# Side-chain substitutions in a minibinder against an SMI1/KNR4 family protein

An arginine stands out at the site considered here, its long, charged side chain set in a loop between a serine and two glycines. It belongs to the target, an SMI1/KNR4 family protein from Actinomycetes.

Target sequence: MQESTATHDIAVIAAVLGIEPRERPPVDWAAAAAELGAEIPADFRALIDAIGPGRIGHDTLLLAPYATPNYDQLGTQRERTAALATIWADEADYDDPEFISKPAIFDEPGVRPIVWGASGLGFYLWWIARDGTDPSTWGTALEQSRGGAWEFHTGTATSILRGALTGELDTFYMDSLRDAEQHHFTPAT

Starting minibinder, 63 residues: MTRAEKIVRRVAKYPSPDYFTYSDYEYLKERGYKFAQKDGELIKVSKDGNFPPDYDPDLELPR

The two are predicted to dock like this:
């Protein structure tokens, strides 16, 4: 029987991080999608259903809907997008385009960032959500420097996490996750 | 309104590093503005470096 790409990626993530299965309250994915205004990608739903929200290594937070405050995907989405919208509105009047930090992709109609991860160092992991498309096709954006720097990938959340942990992903902002000392998981409390 | 004035106004209204890109911080720092922090969260910006006594002055924000 052929294993799906998301199933494979989740198995690798769990193996690298040494995660043991455990019972968890089910996530109301339909309610979360209604609050976000978009269906949540199936690979991410499967990942959270399998391992829950928590900290990967030293600083990388895997978020989920209705989690505790530091891991709360819905609260983080609301708060961080409000901050970015404020910054981007101020930048619109800048004379020098060097000072404009907003990635051009978010100027495209129906395109917006939806958060799925965070760091205690002020970094954020986003889907590049596009209205009217299959969420499995959404790419990933890595935000750094409180919105001042961005890295883009075509992969899904689970493929990006797997690639970062295995060292197969070409990334600057997640490069440390390849290191063995980062290969542990602390479930959200 | 100048860029510096817009940034100062934004930080006064939203006194958190989350509203303060590294580029805007560097722009103000180059213009002699000083920065302080309270409780690891609240920030203040001042041209003259005068901050309330409960603020930790000489804040340096990371890139």

Each step alters the running best, initially this starting design, and is compared with it. All structures and binding outcomes here are predictions, with no laboratory measurements to support them.

## Step 1. Tyrosine in place of Arg3

Arg3 lies in the binder's first helix, and its contacts are unknown because the starting design cannot be placed reliably on the target. With tyrosine here, the design ranks worse. Its placement is also uncertain, so no contact explains the decline, and the start remains the running best.

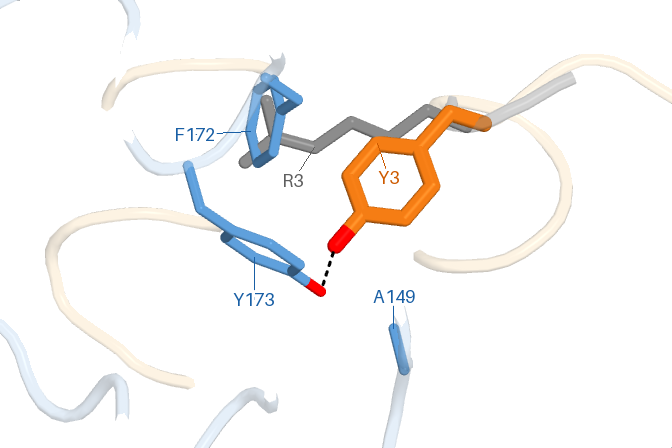
Tyrosine (orange) in place of Arg3 (gray), with the old binder laid onto the new pose and target residues Ala149, Phe172 and Tyr173 in blue. The close-ups each come from a single predicted structure, whose polar contacts are dashed; the discussion ignores those that don't recur across predictions.

## Step 2. Isoleucine in place of Phe20

Phe20, in a binder loop, likewise has no assignable contacts. The isoleucine variant is predicted to bind far better and becomes the running best. The binder now takes a definite position, with the backbone of Ile20 hydrogen-bonded to the target's Arg146. Since this bond uses the main chain, the benefit is probably indirect: a smaller, β-branched side chain may favor a loop shape that fits the target.

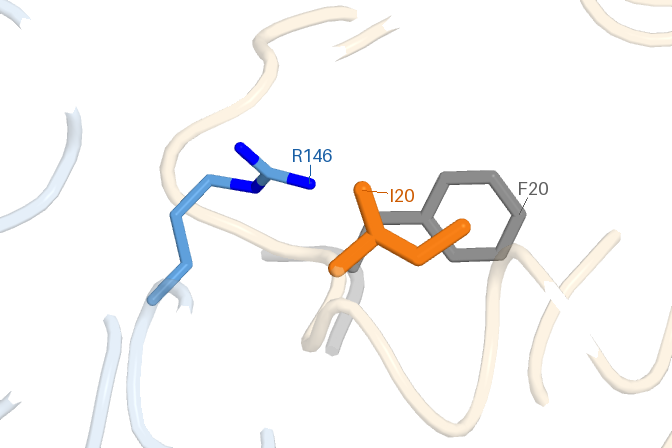
Isoleucine in place of Phe20, with the target's Arg146.

## Step 3. Lysine in place of Arg3

In the new running best, the binder's Arg3 rests against the target's Tyr94 and Phe99. Lysine scores far below it, and the complex loses its defined arrangement. Positive charge alone is apparently insufficient, perhaps because arginine's flat guanidinium group lies against aromatic rings better than lysine's compact amine.

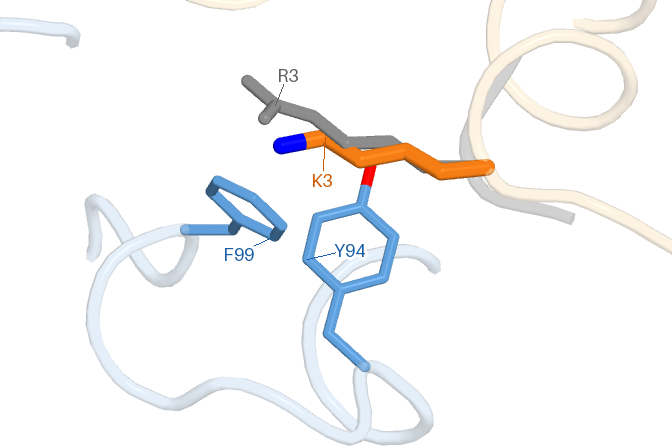
Lysine in place of Arg3, laid onto the earlier design's pose, with the target's Tyr94 and Phe99.

## Step 4. Tryptophan in place of Arg3

Tryptophan brings a broad ring system to where Arg3 meets the target's Tyr94 and Phe99. It underperforms heavily in silico, leaving no dependable binding geometry. Although flat, the indole is uncharged and sits on a short linker, so it may not reach the surface as arginine does.

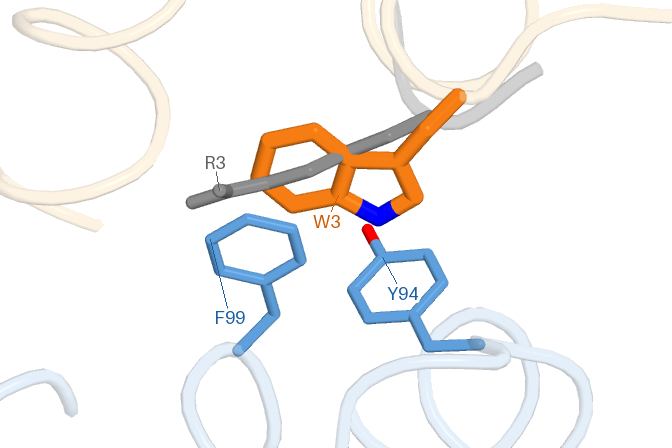
Tryptophan in place of Arg3, superposed on the earlier pose beside the target's Tyr94 and Phe99.

## Step 5. Tyrosine in place of Arg3, with Ile20 present

The substitution from step 1 is now made in a design whose Arg3 contacts the target's Tyr94 and Phe99. The variant ranks far worse and cannot be positioned reliably. An aromatic patch on the target does not necessarily call for an aromatic partner.

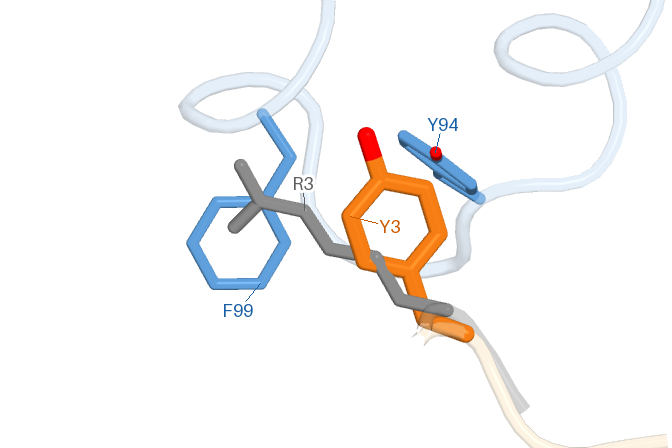
Tyrosine in place of Arg3, laid onto the earlier pose, with the target's Tyr94 and Phe99.

## Step 6. Methionine in place of Asp24

Asp24, in the binder's second helix, only grazes the target's Tyr94. Predicted binding is far worse with methionine, and the binder's position becomes uncertain. So slight a contact does not explain the loss. Aspartate often stabilizes the beginning of a helix, and it may serve the binder's own structure here.

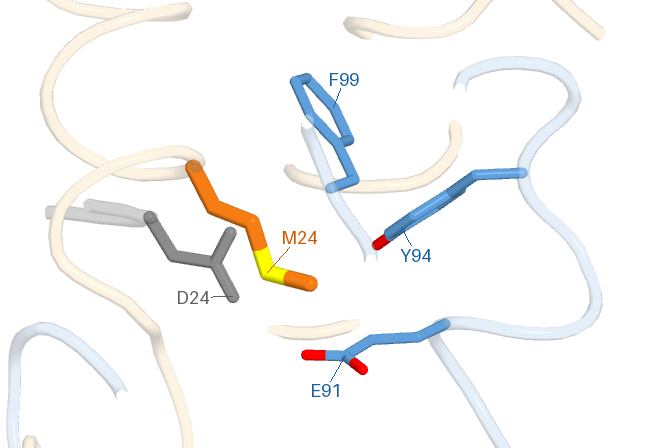
Methionine in place of Asp24, with the target's Glu91, Tyr94 and Phe99.

## Step 7. Methionine in place of Tyr19

The binder's loop residue Tyr19 lies against Ala83 and Thr86 on a target helix. Methionine scores far below the running best and yields no well-defined complex. These small target side chains probably offer a shallow surface that a rigid ring covers better than a flexible chain.

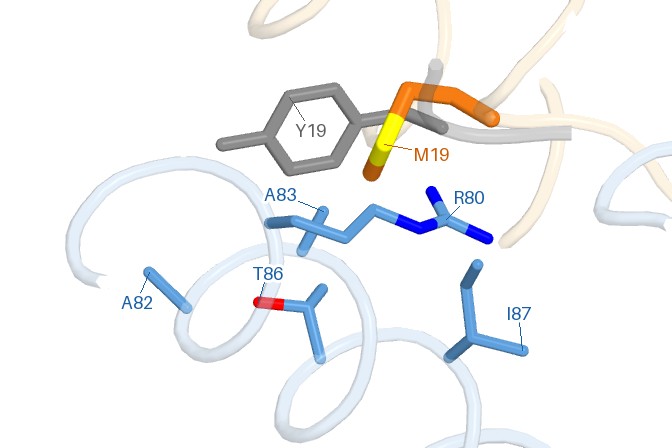
Methionine in place of Tyr19, with the target's Arg80, Ala82, Ala83, Thr86 and Ile87.

## Step 8. Asparagine in place of Ser23

Ser23, in the binder's second helix, makes no consistent contact with the target. Asparagine outperforms it in silico and joins Ile20 in the running best. Asn23 forms a hydrogen bond to the backbone of the target's Gly148, and elsewhere the binder's Arg10 gains packing against the target's Asp90. The longer amide side chain plausibly spans a gap that serine's hydroxyl cannot.

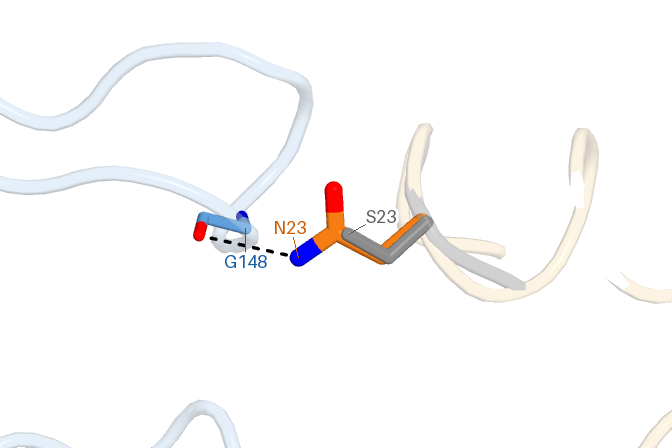
Asparagine in place of Ser23, with the target's Gly148.

## Step 9. Tyrosine in place of Arg3, with Ile20 and Asn23 present

Arg3 still leans on the target's Tyr94 and Phe99 when tyrosine replaces it in this background. The result ranks far worse, with no trustworthy placement. The hydrogen bond gained at the binder's Asn23 evidently cannot compensate for losing the arginine.

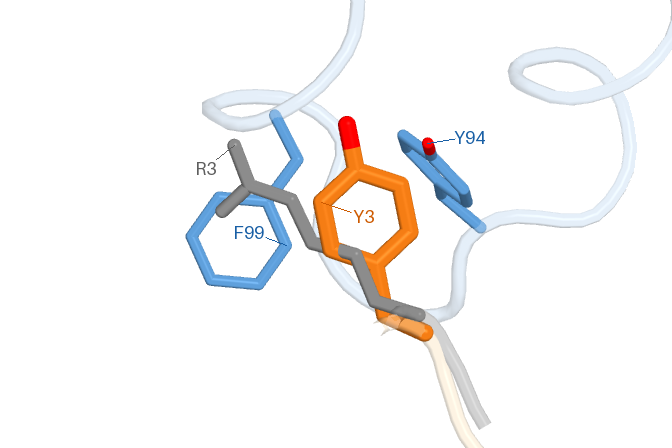
Tyrosine in place of Arg3, overlaid on the earlier pose with the target's Tyr94 and Phe99.

## Step 10. Alanine in place of Lys6

From the binder's first helix, Lys6 forms a hydrogen bond to the target's Asp90 backbone, a salt bridge with its Asp93 and a packing contact with its Tyr94. Alanine ranks about the same, and the running best keeps lysine. Ala6 retains only the packing against the target's Tyr94. The polar contacts seem to add little, possibly because water competes well for exposed charged groups.

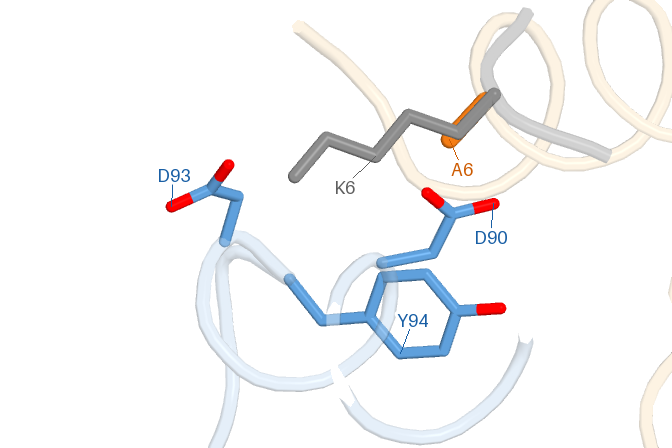
Alanine in place of Lys6, with the target's Asp90, Asp93 and Tyr94.

## Step 11. Lysine in place of Tyr19

This substitution puts a charged chain where the binder's Tyr19 covers the target's Ala83 and Thr86. The variant is predicted to bind far worse, and its interface is unresolved. Lysine, like methionine, is long and flexible, which supports the inference that the ring's shape matters.

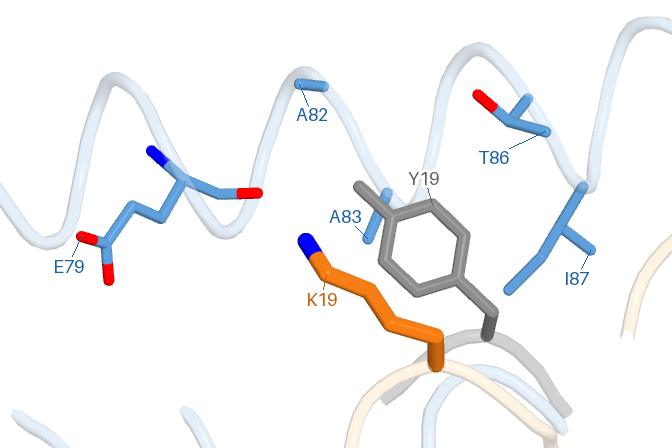
Lysine in place of Tyr19, laid onto the earlier pose, with the target's Glu79, Ala82, Ala83, Thr86 and Ile87.

## Step 12. Histidine in place of Asn23

The binder's Asn23 is hydrogen-bonded to the main chain of the target's Gly148. With histidine, the design scores far below the running best and has no settled position. Histidine can also form hydrogen bonds, but its ring may be too bulky or hold its nitrogens at an unsuitable angle.

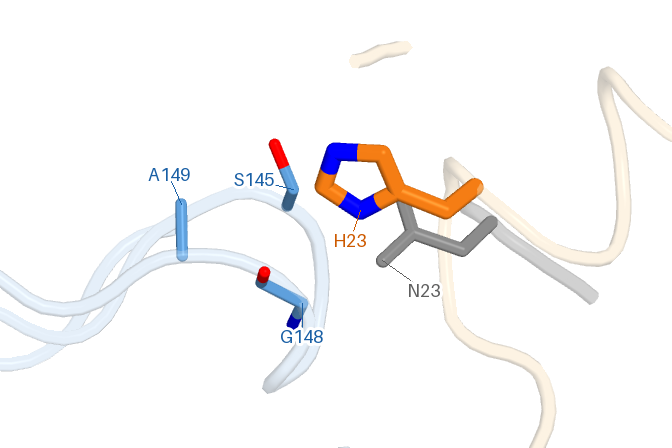
Histidine in place of Asn23, with the target's Ser145, Gly148 and Ala149.

## Step 13. Histidine in place of Arg10

Arg10, in the binder's first helix, lies along the target's Thr86, Ile87 and Asp90 and forms a salt bridge with that aspartate. Histidine underperforms by a wide margin in silico, and no reliable complex emerges. Shorter and mostly uncharged at neutral pH, it probably reproduces neither the reach nor the ion pair.

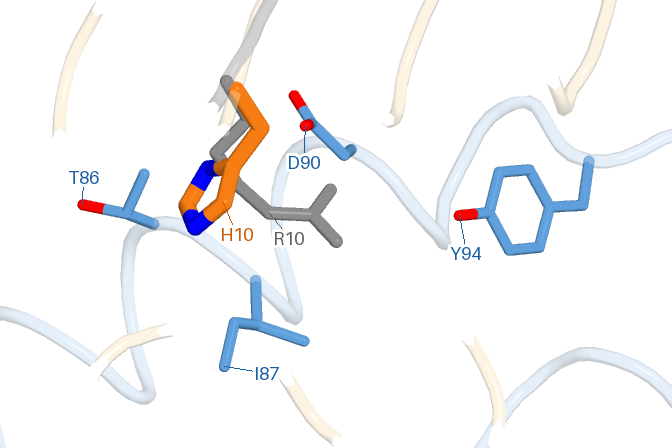
Histidine in place of Arg10, superposed on the earlier pose, with the target's Thr86, Ile87, Asp90 and Tyr94.

## Step 14. Methionine in place of Arg3 and serine in place of Arg10

Two binder arginines change together: Arg3, which touches the target's Tyr94 and Phe99, and Arg10, which meets its Thr86, Ile87 and Asp90. The double variant ranks far worse and lacks a credible placement. This fits the earlier sensitivity of both positions, although neither substitution's share of the loss can be separated.

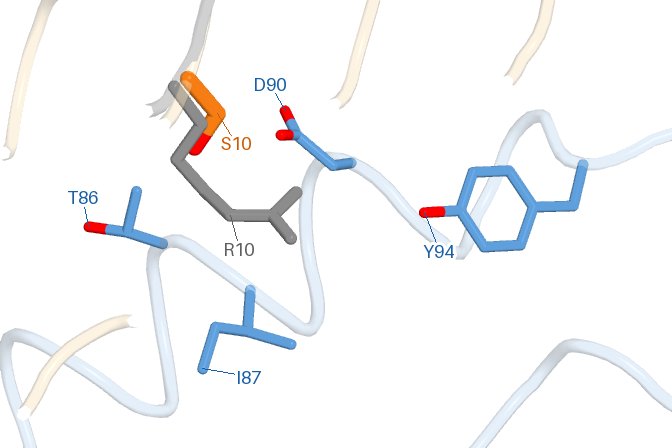
Serine in place of Arg10, laid onto the earlier pose, with the target's Thr86, Ile87, Asp90 and Tyr94.

## Step 15. Tryptophan in place of Pro17

Pro17, in a binder loop, just brushes the target's Arg146. Tryptophan is predicted to bind worse and is not kept. Despite its size, it makes only the same glancing contact, while the binder's Arg10 loses its packing against the target's Asp90. Removing proline may loosen the loop without adding useful interface.

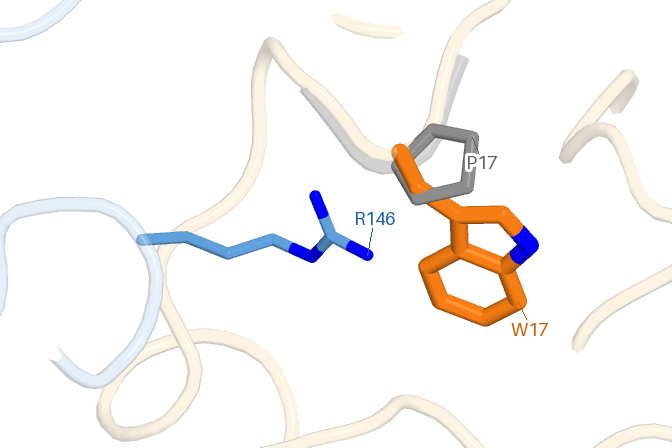
Tryptophan in place of Pro17, with the target's Arg146.

## Step 16. Histidine in place of Tyr14 and phenylalanine in place of Leu59

Both positions lie in binder loops, where Tyr14 rests on the target's Thr86 and Leu59 has no lasting target contact. Together the substitutions score above the running best, and both are carried forward. His14 only skims the target's Thr86, Phe59 still has no regular partner on the target, and the binder's Arg10 loses its packing against the target's Asp90, though their salt bridge remains. These contacts do not explain the gain, and neither substitution can be credited alone.

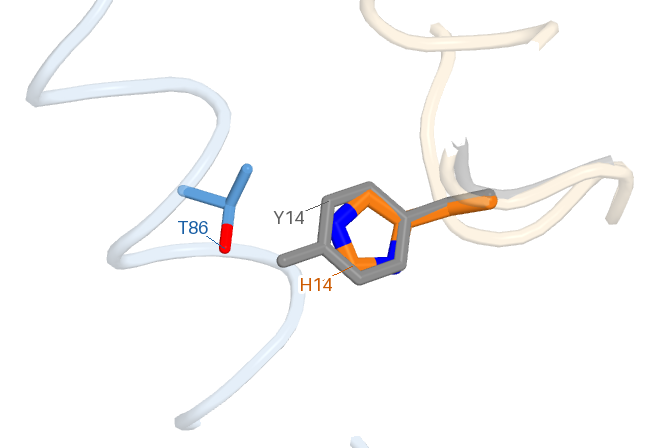
Histidine in place of Tyr14, with the target's Thr86.

## Step 17. Glutamine in place of Ile7

Ile7, in the binder's first helix, has only marginal contact with the target's Tyr94. Glutamine ranks far worse, and the binding arrangement is no longer clear. The direct contact seems too small to account for this. Isoleucine may instead supply hydrophobic packing that holds the helix in position.

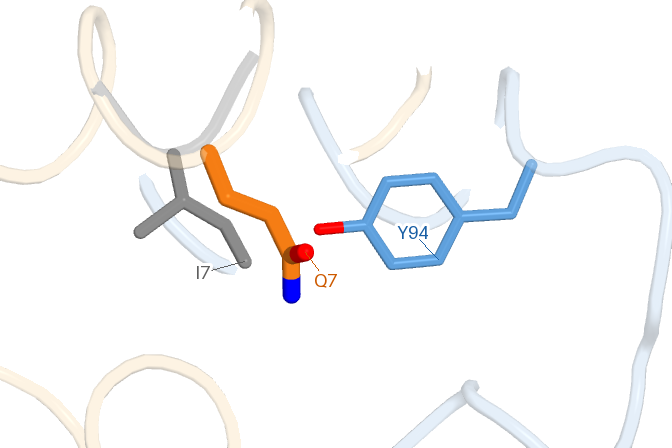
Glutamine in place of Ile7, overlaid on the earlier pose with the target's Tyr94.

## The final design and what the target favors

The best design overall comes from step 16 and ranks far better than the start. It carries His14, Ile20, Asn23 and Phe59, and its predicted interface is well defined.

Final sequence: MTRAEKIVRRVAKHPSPDYITYNDYEYLKERGYKFAQKDGELIKVSKDGNFPPDYDPDFELPR

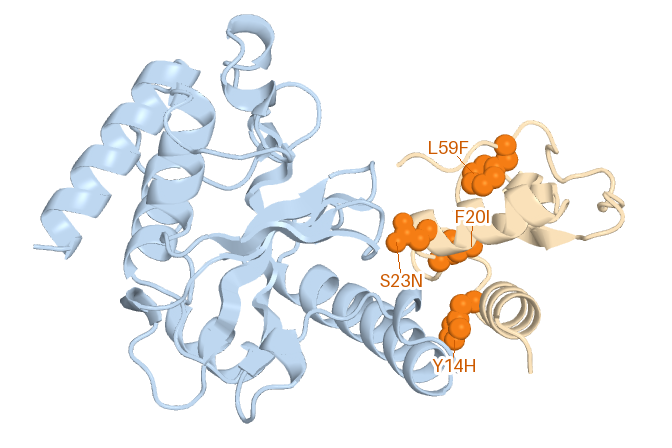
The whole final complex, with the target pale blue, the binder pale orange and the side chains that differ from the start as orange spheres.

Several modelled contacts come from binder residues that no step alters. The backbone of Asp18 forms a hydrogen bond to the target's Arg80, Thr21 nestles against the target's Ile87 and Arg146 to Gly148, and Tyr22 pairs backbone to backbone with the target's Ser145. Near the binder's end, Leu61 and Pro62 meet the target's Arg146, with Pro62 also touching the target's Leu121.

On the binder's first helix, the predictions favor arginine at position 3, against the target's Tyr94 and Phe99, and arginine at position 10, paired with its Asp90. Binder position 6 accepts alanine despite lysine's polar contacts. Further along the binder, they favor a tyrosine ring at 19 over the target helix, isoleucine at 20, where the backbone can meet the target's Arg146, and asparagine at 23 to reach the backbone of its Gly148.

The predictions disfavor lysine or aromatic rings at binder position 3, histidine at 10 or 23, and flexible chains at 19. They also favor keeping the binder's Ile7, Pro17 and Asp24, which hardly contact the target but may maintain the shape that fits it.